Scientist: A phenylalanine, large and aromatic, follows an aspartate and a proline in a helical stretch of our target, a CARD domain-containing protein from Acanthochromis polyacanthus.

The target sequence is: MSEWLLSARSQLIQGLSDVTVNQLLDRLFDQRVISGEEKDVIRAQTGADKARQLIDRVHRKGPDAVSVLKTALSEVDPFLFRNLNLTFSSGCSGGSGIWVLESILRQFDLHLALYK

The starting nanobody is: QVQLQESGGGLVQAGGSLRLSCAASGNIFSENNSGWYRQAPGKEREFVAAIFRGGSTDYADSVKGRFTISRDNAKNTVYLQMNSLKPEDTAVYYCASGPEFYWGQGTQVTVSS

Computed backbone of the complex, before any changes:
Amino acid sequence: MSEWLLSARSQLIQGLSDVTVNQLLDRLFDQRVISGEEKDVIRAQTGADKARQLIDRVHRKGPDAVSVLKTALSEVDPFLFRNLNLTFSSGCSGGSGIWVLESILRQFDLHLALYK
Amino acid sequence: QVQLQESGGGLVQAGGSLRLSCAASGNIFSENNSGWYRQAPGKEREFVAAIFRGGSTDYADSVKGRFTISRDNAKNTVYLQMNSLKPEDTAVYYCASGPEFYWGQGTQVTVSS
């Protein structure tokens, strides 16, 4: 878990654009994981600090919030999501994330088709 | 609004090569993750390759060592070099890219035995 967390956090901070973070914030707000105030504070930031604030706030809210974030990520950045999934499925003992990732990959295919 | 256009598909014999291009109407590839998917008739769309904003790459196991993804930020283009093509590579190939994960129209690749 700690290796997964360190690796995933760093790759998320480097891989998320400001636009992608804003899309994730909207999904988290819609699912009531974050308040409107939390969303507005993070939306006003840029760069690595923006991504870090998103990730760290969600992490502090617990595993259900993390699950919502992972689902949202699969919808808004499927390449980054797949990369994180493969990195952790090859080297880490399973957690709730692996089961969510398999479900999300199927949703990813349907979601991309709808976006066309 | 940014649009993506795939090109470079066609008919090729097994063992041959093709280079696919994905041209963007705007400067999006330098700041965003991008990649290729493919869909064969009657099959689910599957991941082929990705190139990340930092320049690292990722490949499906079925194409590692044969396909190479690259990016030319000056031309706003992402490429997929496909070598040692096999009939099972036959599919429509789609380009996709952030920030909003724009999606292309697809280009047909047909590999004959």

How should I read the comparisons?

Colleague: Structures and outcomes alike are computer predictions, with no laboratory measurement behind them. Each mutant is compared with its parent, the best design so far. Numbering runs sequentially along each chain rather than following an antibody scheme. The starting nanobody has no reliably modelled position on the target.

Scientist: What does p.Ala96Tyr do in the binder's CDR3?

Colleague: It is predicted to be harmful. A methyl group becomes a bulky aromatic ring, but neither version docks convincingly, so contacts cannot explain the loss.

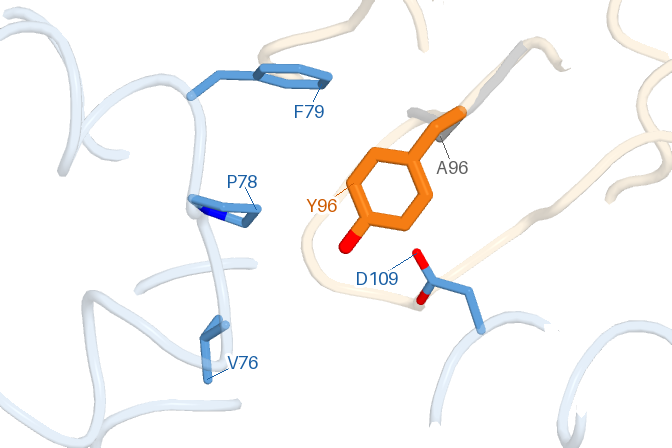
The p.Ala96Tyr site near target Val76, Pro78 and Phe79, with the parent laid onto the mutant's pose, the old side chain gray, the new one orange and target residues blue. The close-ups each come from a single predicted structure, whose polar contacts are dashed; some don't hold up in repeat predictions, and the text doesn't count them.

Scientist: And p.Asn32Met, in CDR1?

Colleague: The mutant is predicted to bind more weakly. It trades a polar amide for a flexible hydrophobic chain, and its placement stays uncertain.

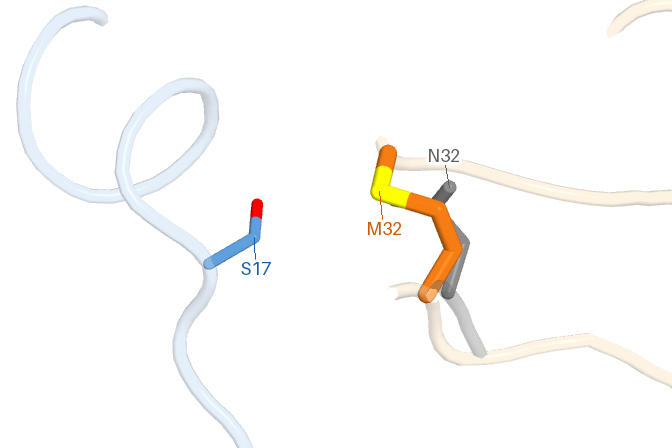
The p.Asn32Met site with target Ser17.

Scientist: What about p.Arg53Lys in CDR2 together with p.Phe101Ile in CDR3?

Colleague: That pair is predicted to be harmful. Lysine keeps the positive charge, and isoleucine stays hydrophobic without the ring. With no dependable pose, I cannot separate their effects.

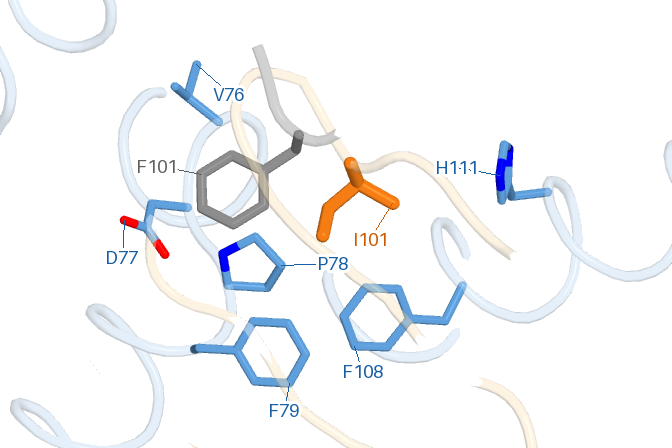
The p.Phe101Ile site with target Pro78, Phe79 and Phe108.

Scientist: Suppose the only replacement is p.Arg53Leu?

Colleague: Weaker binding is predicted. Leucine removes the charge and the side chain's hydrogen bond donors, though the docking is too uncertain to say whether that is the cause.

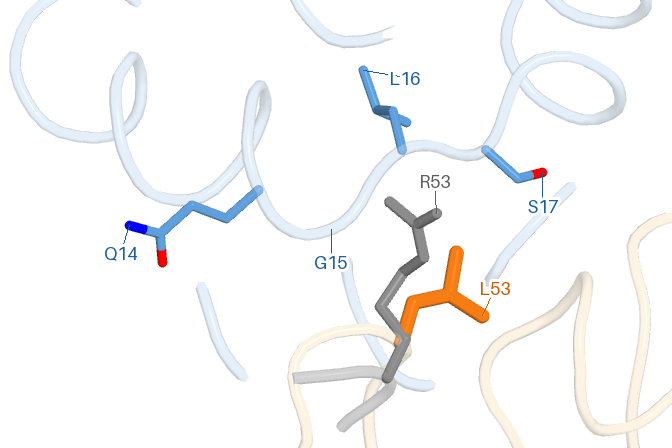
The p.Arg53Leu site beside target Gln14, Gly15, Leu16 and Ser17.

Scientist: How do p.Phe52Thr and p.Tyr59Asn fare together in CDR2?

Colleague: They are predicted to be harmful. Both exchange aromatic rings for small polar groups. No clear interface emerges, and either could be responsible.

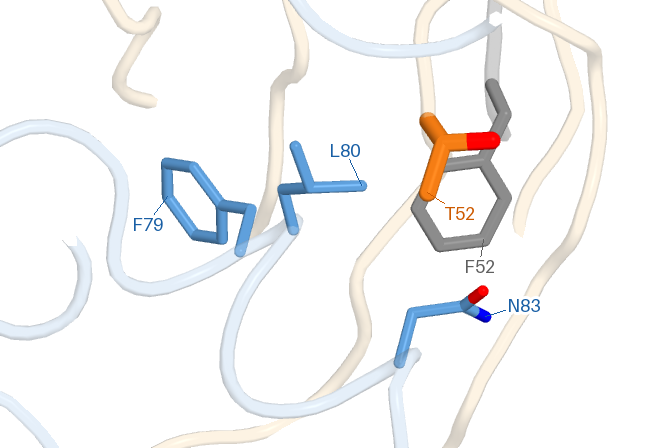
The p.Phe52Thr site with target Phe79, Leu80 and Asn83.

Scientist: Back in CDR3, what happens with p.Ala96Leu?

Colleague: It is predicted to be harmless, scoring about level with the parent, which stays. Leucine is better tolerated than tyrosine, but two poorly placed designs say little about the room available there.

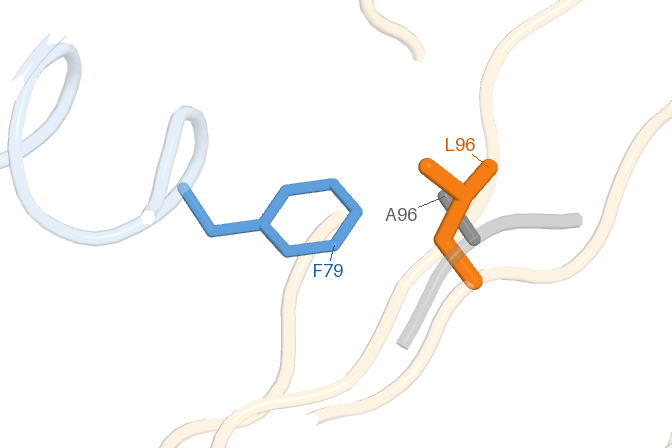
The p.Ala96Leu site with target Phe79.

Scientist: And p.Asn33Tyr in CDR1, combined with p.Tyr59Asn in CDR2?

Colleague: This mutant is predicted to bind more weakly, again without a trustworthy pose. Both mutants carrying p.Tyr59Asn fall behind, but each has another replacement, so its own effect is unknown.

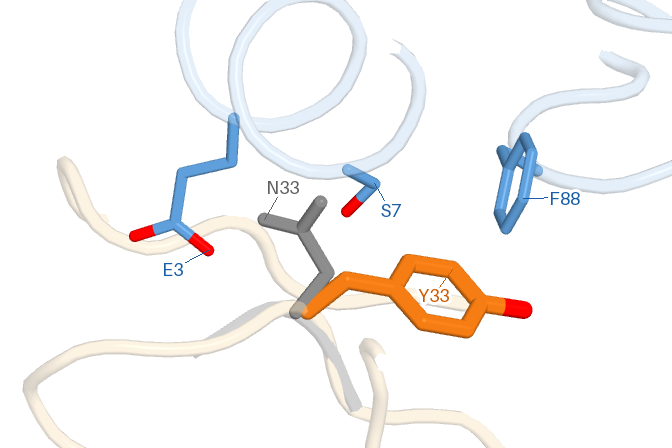
The p.Asn33Tyr site near target Glu3, Ser7 and Phe88, with the parent laid onto the mutant's pose.

Scientist: What does p.Glu100Tyr do in CDR3?

Colleague: It is predicted to be helpful. The nanobody now takes up a credible position, with its Tyr100 resting against target Val19 and Gln23. A ring plausibly suits that uncharged patch better than a carboxylate, which is costly to strip of water. This mutant becomes the parent.

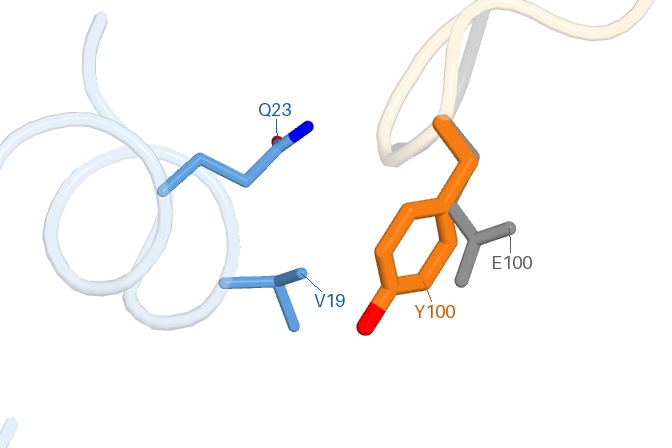
The p.Glu100Tyr site with target Val19 and Gln23, with the parent laid onto the mutant's pose.

Scientist: Next door, what about p.Phe101Val?

Colleague: That is predicted to be very harmful. In the parent, the binder's Phe101 lies against target Pro78 and Phe79, and with valine the defined pose disappears. A broad ring can cover proline and aromatic surfaces that a short, branched side chain probably cannot reach.

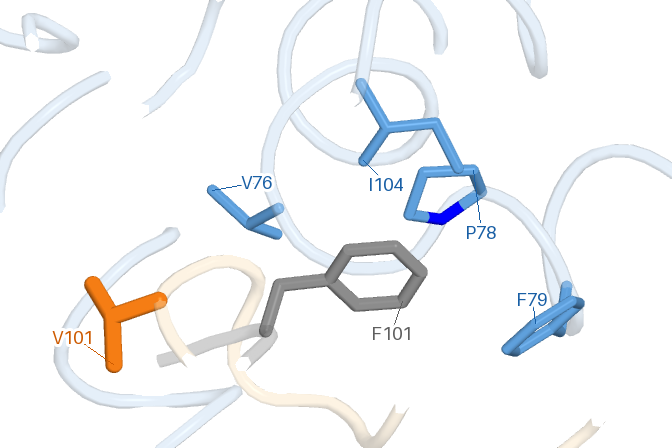
The p.Phe101Val site near target Pro78 and Phe79, with the mutant laid onto the parent's pose.

Scientist: How does p.Asn33Ser fare in CDR1?

Colleague: The mutant is predicted to bind more tightly. The binder's Asn33 touches target Asp77 and hydrogen bonds to both it and the Gly15 backbone. Serine keeps only the Asp77 bond, but adds contact with target Phe79. Its small size may let the loop settle closer to that ring while the hydroxyl still serves the carboxylate.

Elsewhere, binder Arg45 reaches target Phe108, while binder Arg53 loses its backbone hydrogen bond and packing at target Leu16, and Tyr100 leaves target Val19. Ser33 joins Tyr100 in the parent.

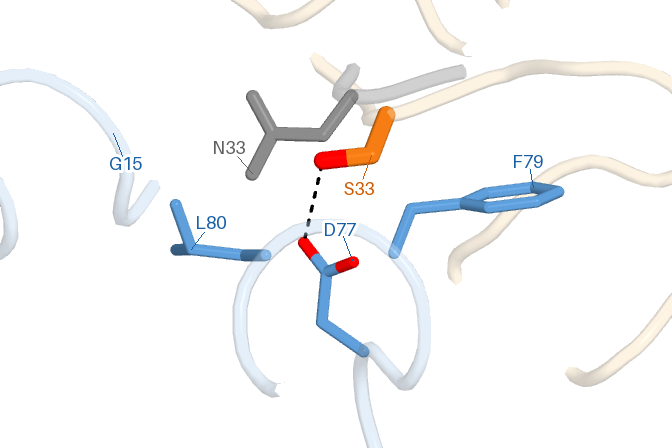
The p.Asn33Ser site with target Gly15, Asp77 and Phe79.

Scientist: What comes of p.Pro99Thr in CDR3?

Colleague: Much weaker binding is predicted. The binder's Pro99 sits against target Val19, and its backbone hydrogen bonds to target Gln23. With threonine the pose shifts, and the residue meets target Val76 instead. Binder Glu31 gains a backbone hydrogen bond to target Ser17, but Phe101 comes off target Pro78. Proline's rigidity may hold the loop in shape for its neighbours too.

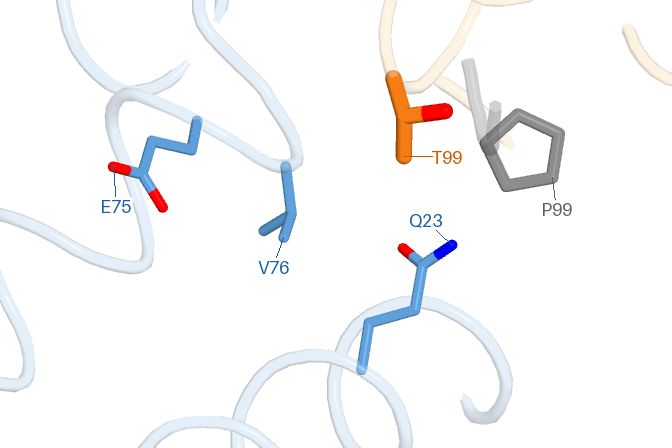
The p.Pro99Thr site with target Gln23, Glu75 and Val76, with the parent laid onto the mutant's pose.

Scientist: And p.Asn32Leu, back in CDR1?

Colleague: It is predicted to be very harmful. The binder's Asn32 only grazes target Ser17 and Thr20, yet with leucine no reliable pose remains. Such light contacts hardly explain that. Since methionine also does poorly, a polar residue may suit these hydroxyl-bearing neighbours, or asparagine may support the loop's shape.

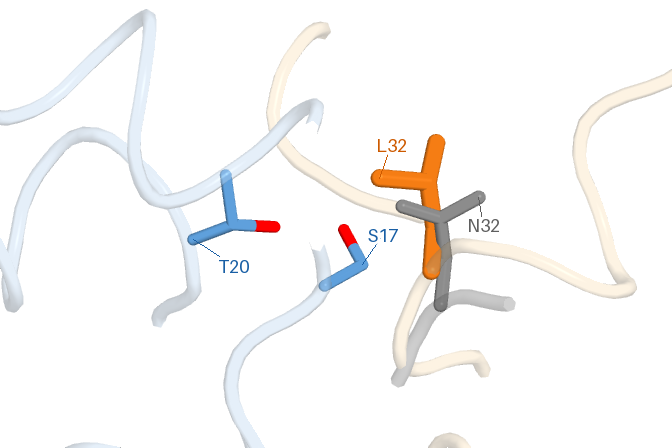
The p.Asn32Leu site with target Ser17 and Thr20.

Scientist: What about p.Ser33Arg, one position along?

Colleague: This mutant is predicted to bind far more weakly. The serine's hydrogen bond to target Asp77 and its contact with Phe79 vanish along with the defined pose. Arginine could pair with an aspartate in principle, but is probably too large here. That fits serine's advantage over asparagine.

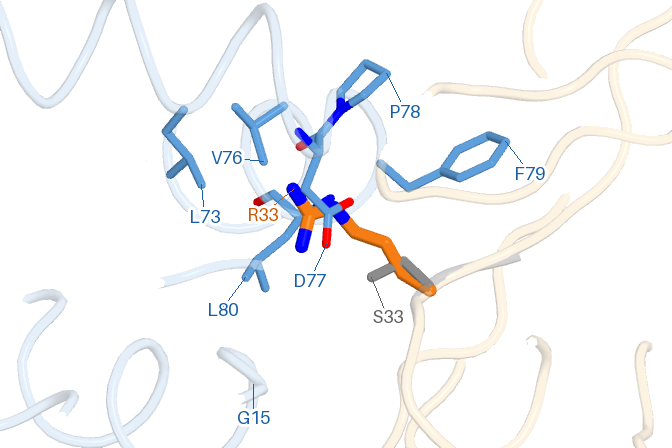
The p.Ser33Arg site near target Asp77, Phe79 and Leu80, with the mutant laid onto the parent's pose.

Scientist: How does p.Ser56Arg in CDR2 do alongside p.Tyr100Phe in CDR3?

Colleague: Together they are predicted to be helpful. The binder's Ser56 has no consistent partner, whereas Arg56 lies along target Gln11 and hydrogen bonds to it and to target Asn83. Its length and donor groups suit those amides. Phe100, lacking the hydroxyl, only brushes target Gln23, where tyrosine packs.

In the framework, binder Tyr37 moves from target Ile104 to Leu105, and Arg45 leaves target Phe108. The arginine's bonds are a tempting explanation, but this comparison cannot divide the credit. Both replacements enter the parent.

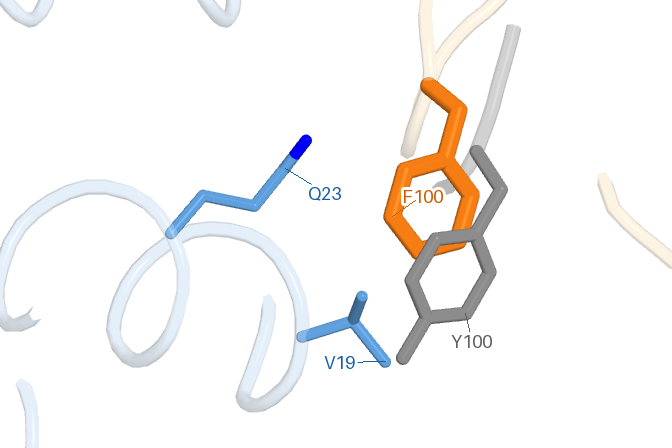
The p.Tyr100Phe site with target Val19 and Gln23.

Scientist: What happens with p.Gly35Met in CDR1 plus p.Phe101Ile in CDR3?

Colleague: The combination is predicted to be very harmful. In the parent, Gly35 just reaches target Phe79, and Phe101 nestles against target Pro78, Phe79 and Phe108. The mutant cannot be placed with confidence. Methionine might crowd Phe79, and isoleucine might cover too little of the hydrophobic patch, but neither is tested alone.

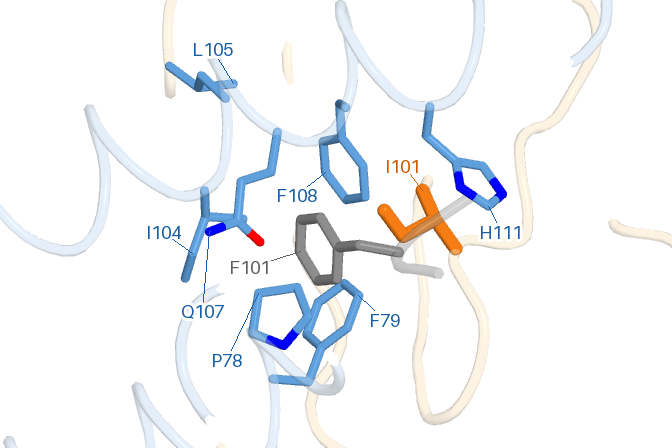
The p.Phe101Ile site with target Pro78, Phe79, Leu105 and Phe108.

Scientist: And p.Arg56Asn in CDR2?

Colleague: Binding is predicted to be weaker. The arginine's hydrogen bonds to target Gln11 and Asn83 go, and asparagine merely skims target Gln14. Binder Tyr37 also slips from target Leu105 back to Ile104, and Phe101 loses target Phe108. Asparagine can donate hydrogen bonds but, like serine, seems too short here. With Phe100 unchanged, this supports a contribution from Arg56 itself.

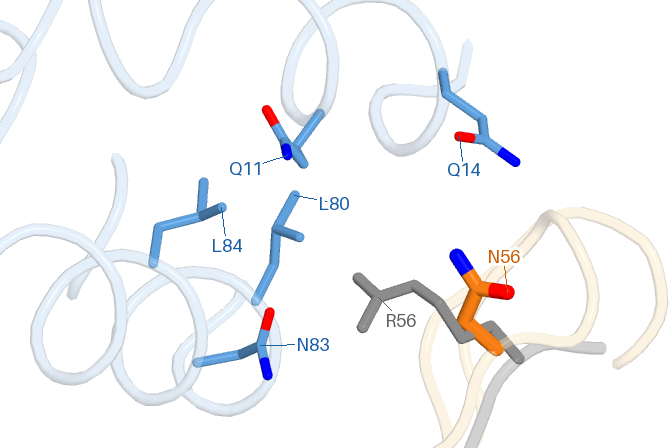
The p.Arg56Asn site with target Gln11, Gln14 and Asn83.

Scientist: What does p.Ser34Met do in CDR1?

Colleague: It is predicted to be very harmful, although either side chain makes only glancing contact with target Phe79. The differences lie elsewhere. Binder Asp58 stops packing against target Asn83, and Pro99 trades target Val19 for Val76. New contacts from binder Arg45 to target Phe108 and binder Trp103 to target His111 do not compensate. The added bulk may disturb the loops indirectly. Pro99's position also drifts to Val76 in the threonine mutant.

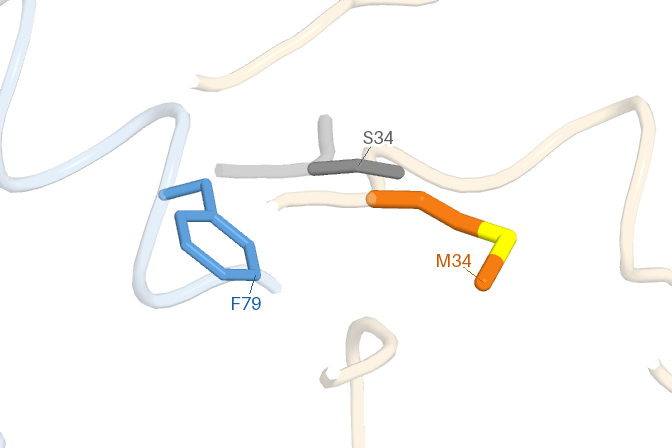
The p.Ser34Met site with target Phe79.

Scientist: What about p.Ser33Asn in CDR1 with p.Phe101Val in CDR3?

Colleague: That mutant is predicted to bind much more weakly. It has no dependable pose, so Ser33's contacts with target Asp77 and Phe79 are gone, as are Phe101's with target Pro78, Phe79 and Phe108. Asparagine at 33 and valine at 101 each fare worse in earlier single comparisons, so both may contribute.

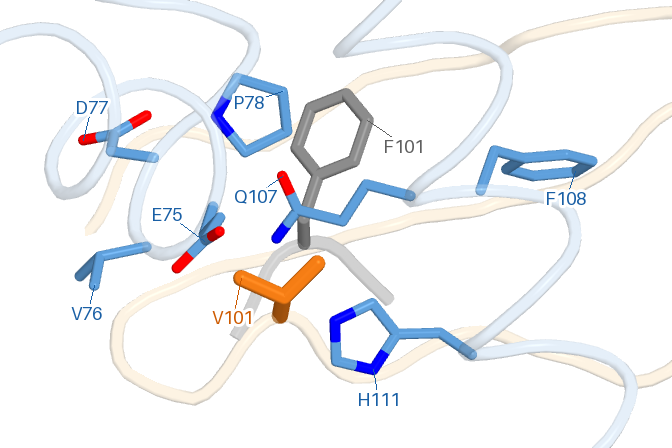
The p.Phe101Val site with target Pro78, Phe108 and His111.

Scientist: Which design comes out best overall?

Colleague: The one carrying p.Asn33Ser, p.Ser56Arg and p.Glu100Phe, the last reached by way of tyrosine. It is predicted to bind far more tightly than the start, though confidence in its interface is only moderate.

Its sequence is: QVQLQESGGGLVQAGGSLRLSCAASGNIFSENSSGWYRQAPGKEREFVAAIFRGGRTDYADSVKGRFTISRDNAKNTVYLQMNSLKPEDTAVYYCASGPFFYWGQGTQVTVSS

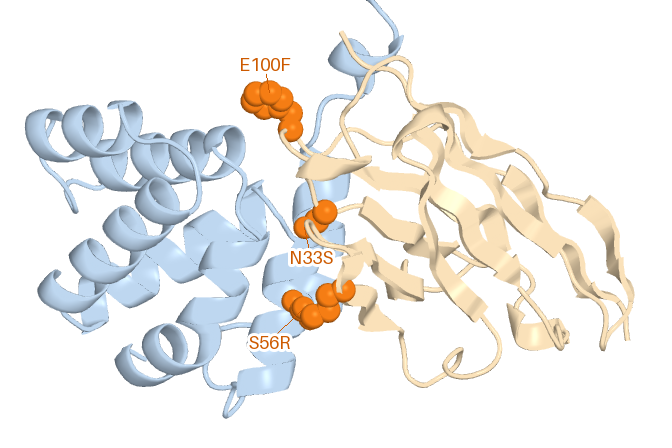
The whole final complex, with the target pale blue, the binder pale orange and side chains that differ from the start as orange spheres.

Scientist: So what does this target want from a binder?

Colleague: The predictions favor surrounding target Phe79 with aromatic and small side chains. The binder's Tyr37, Phe47, Phe52 and Phe101 supply the rings, and Ser33, Ala50 and Ala96 fit alongside. Phe101 also covers target Pro78 and Phe108, with framework Trp103 joining it at Phe108. Several of these roles rest on the modelled structure alone.

Around that core, they favor polar groups of the right length. On the binder, that means a small hydroxyl at 33 for target Asp77 and a long donor at 56 for target Gln11 and Asn83. Binder Arg53 hydrogen bonds to the target's Gln14 backbone, and binder Asp58 forms a salt bridge with target Arg82 and a hydrogen bond with Asn83. In CDR3, they favor proline at 99, against target Val19 and Gln23, and an aromatic residue over glutamate at 100. Binder Glu44 remains near the like-charged target Glu102, a possible repulsion that is untested.

The predictions argue against bulk at binder positions 33 and 34, hydrophobic replacements at 32, a shorter side chain at 56, and giving up the ring of either Pro99 or Phe101.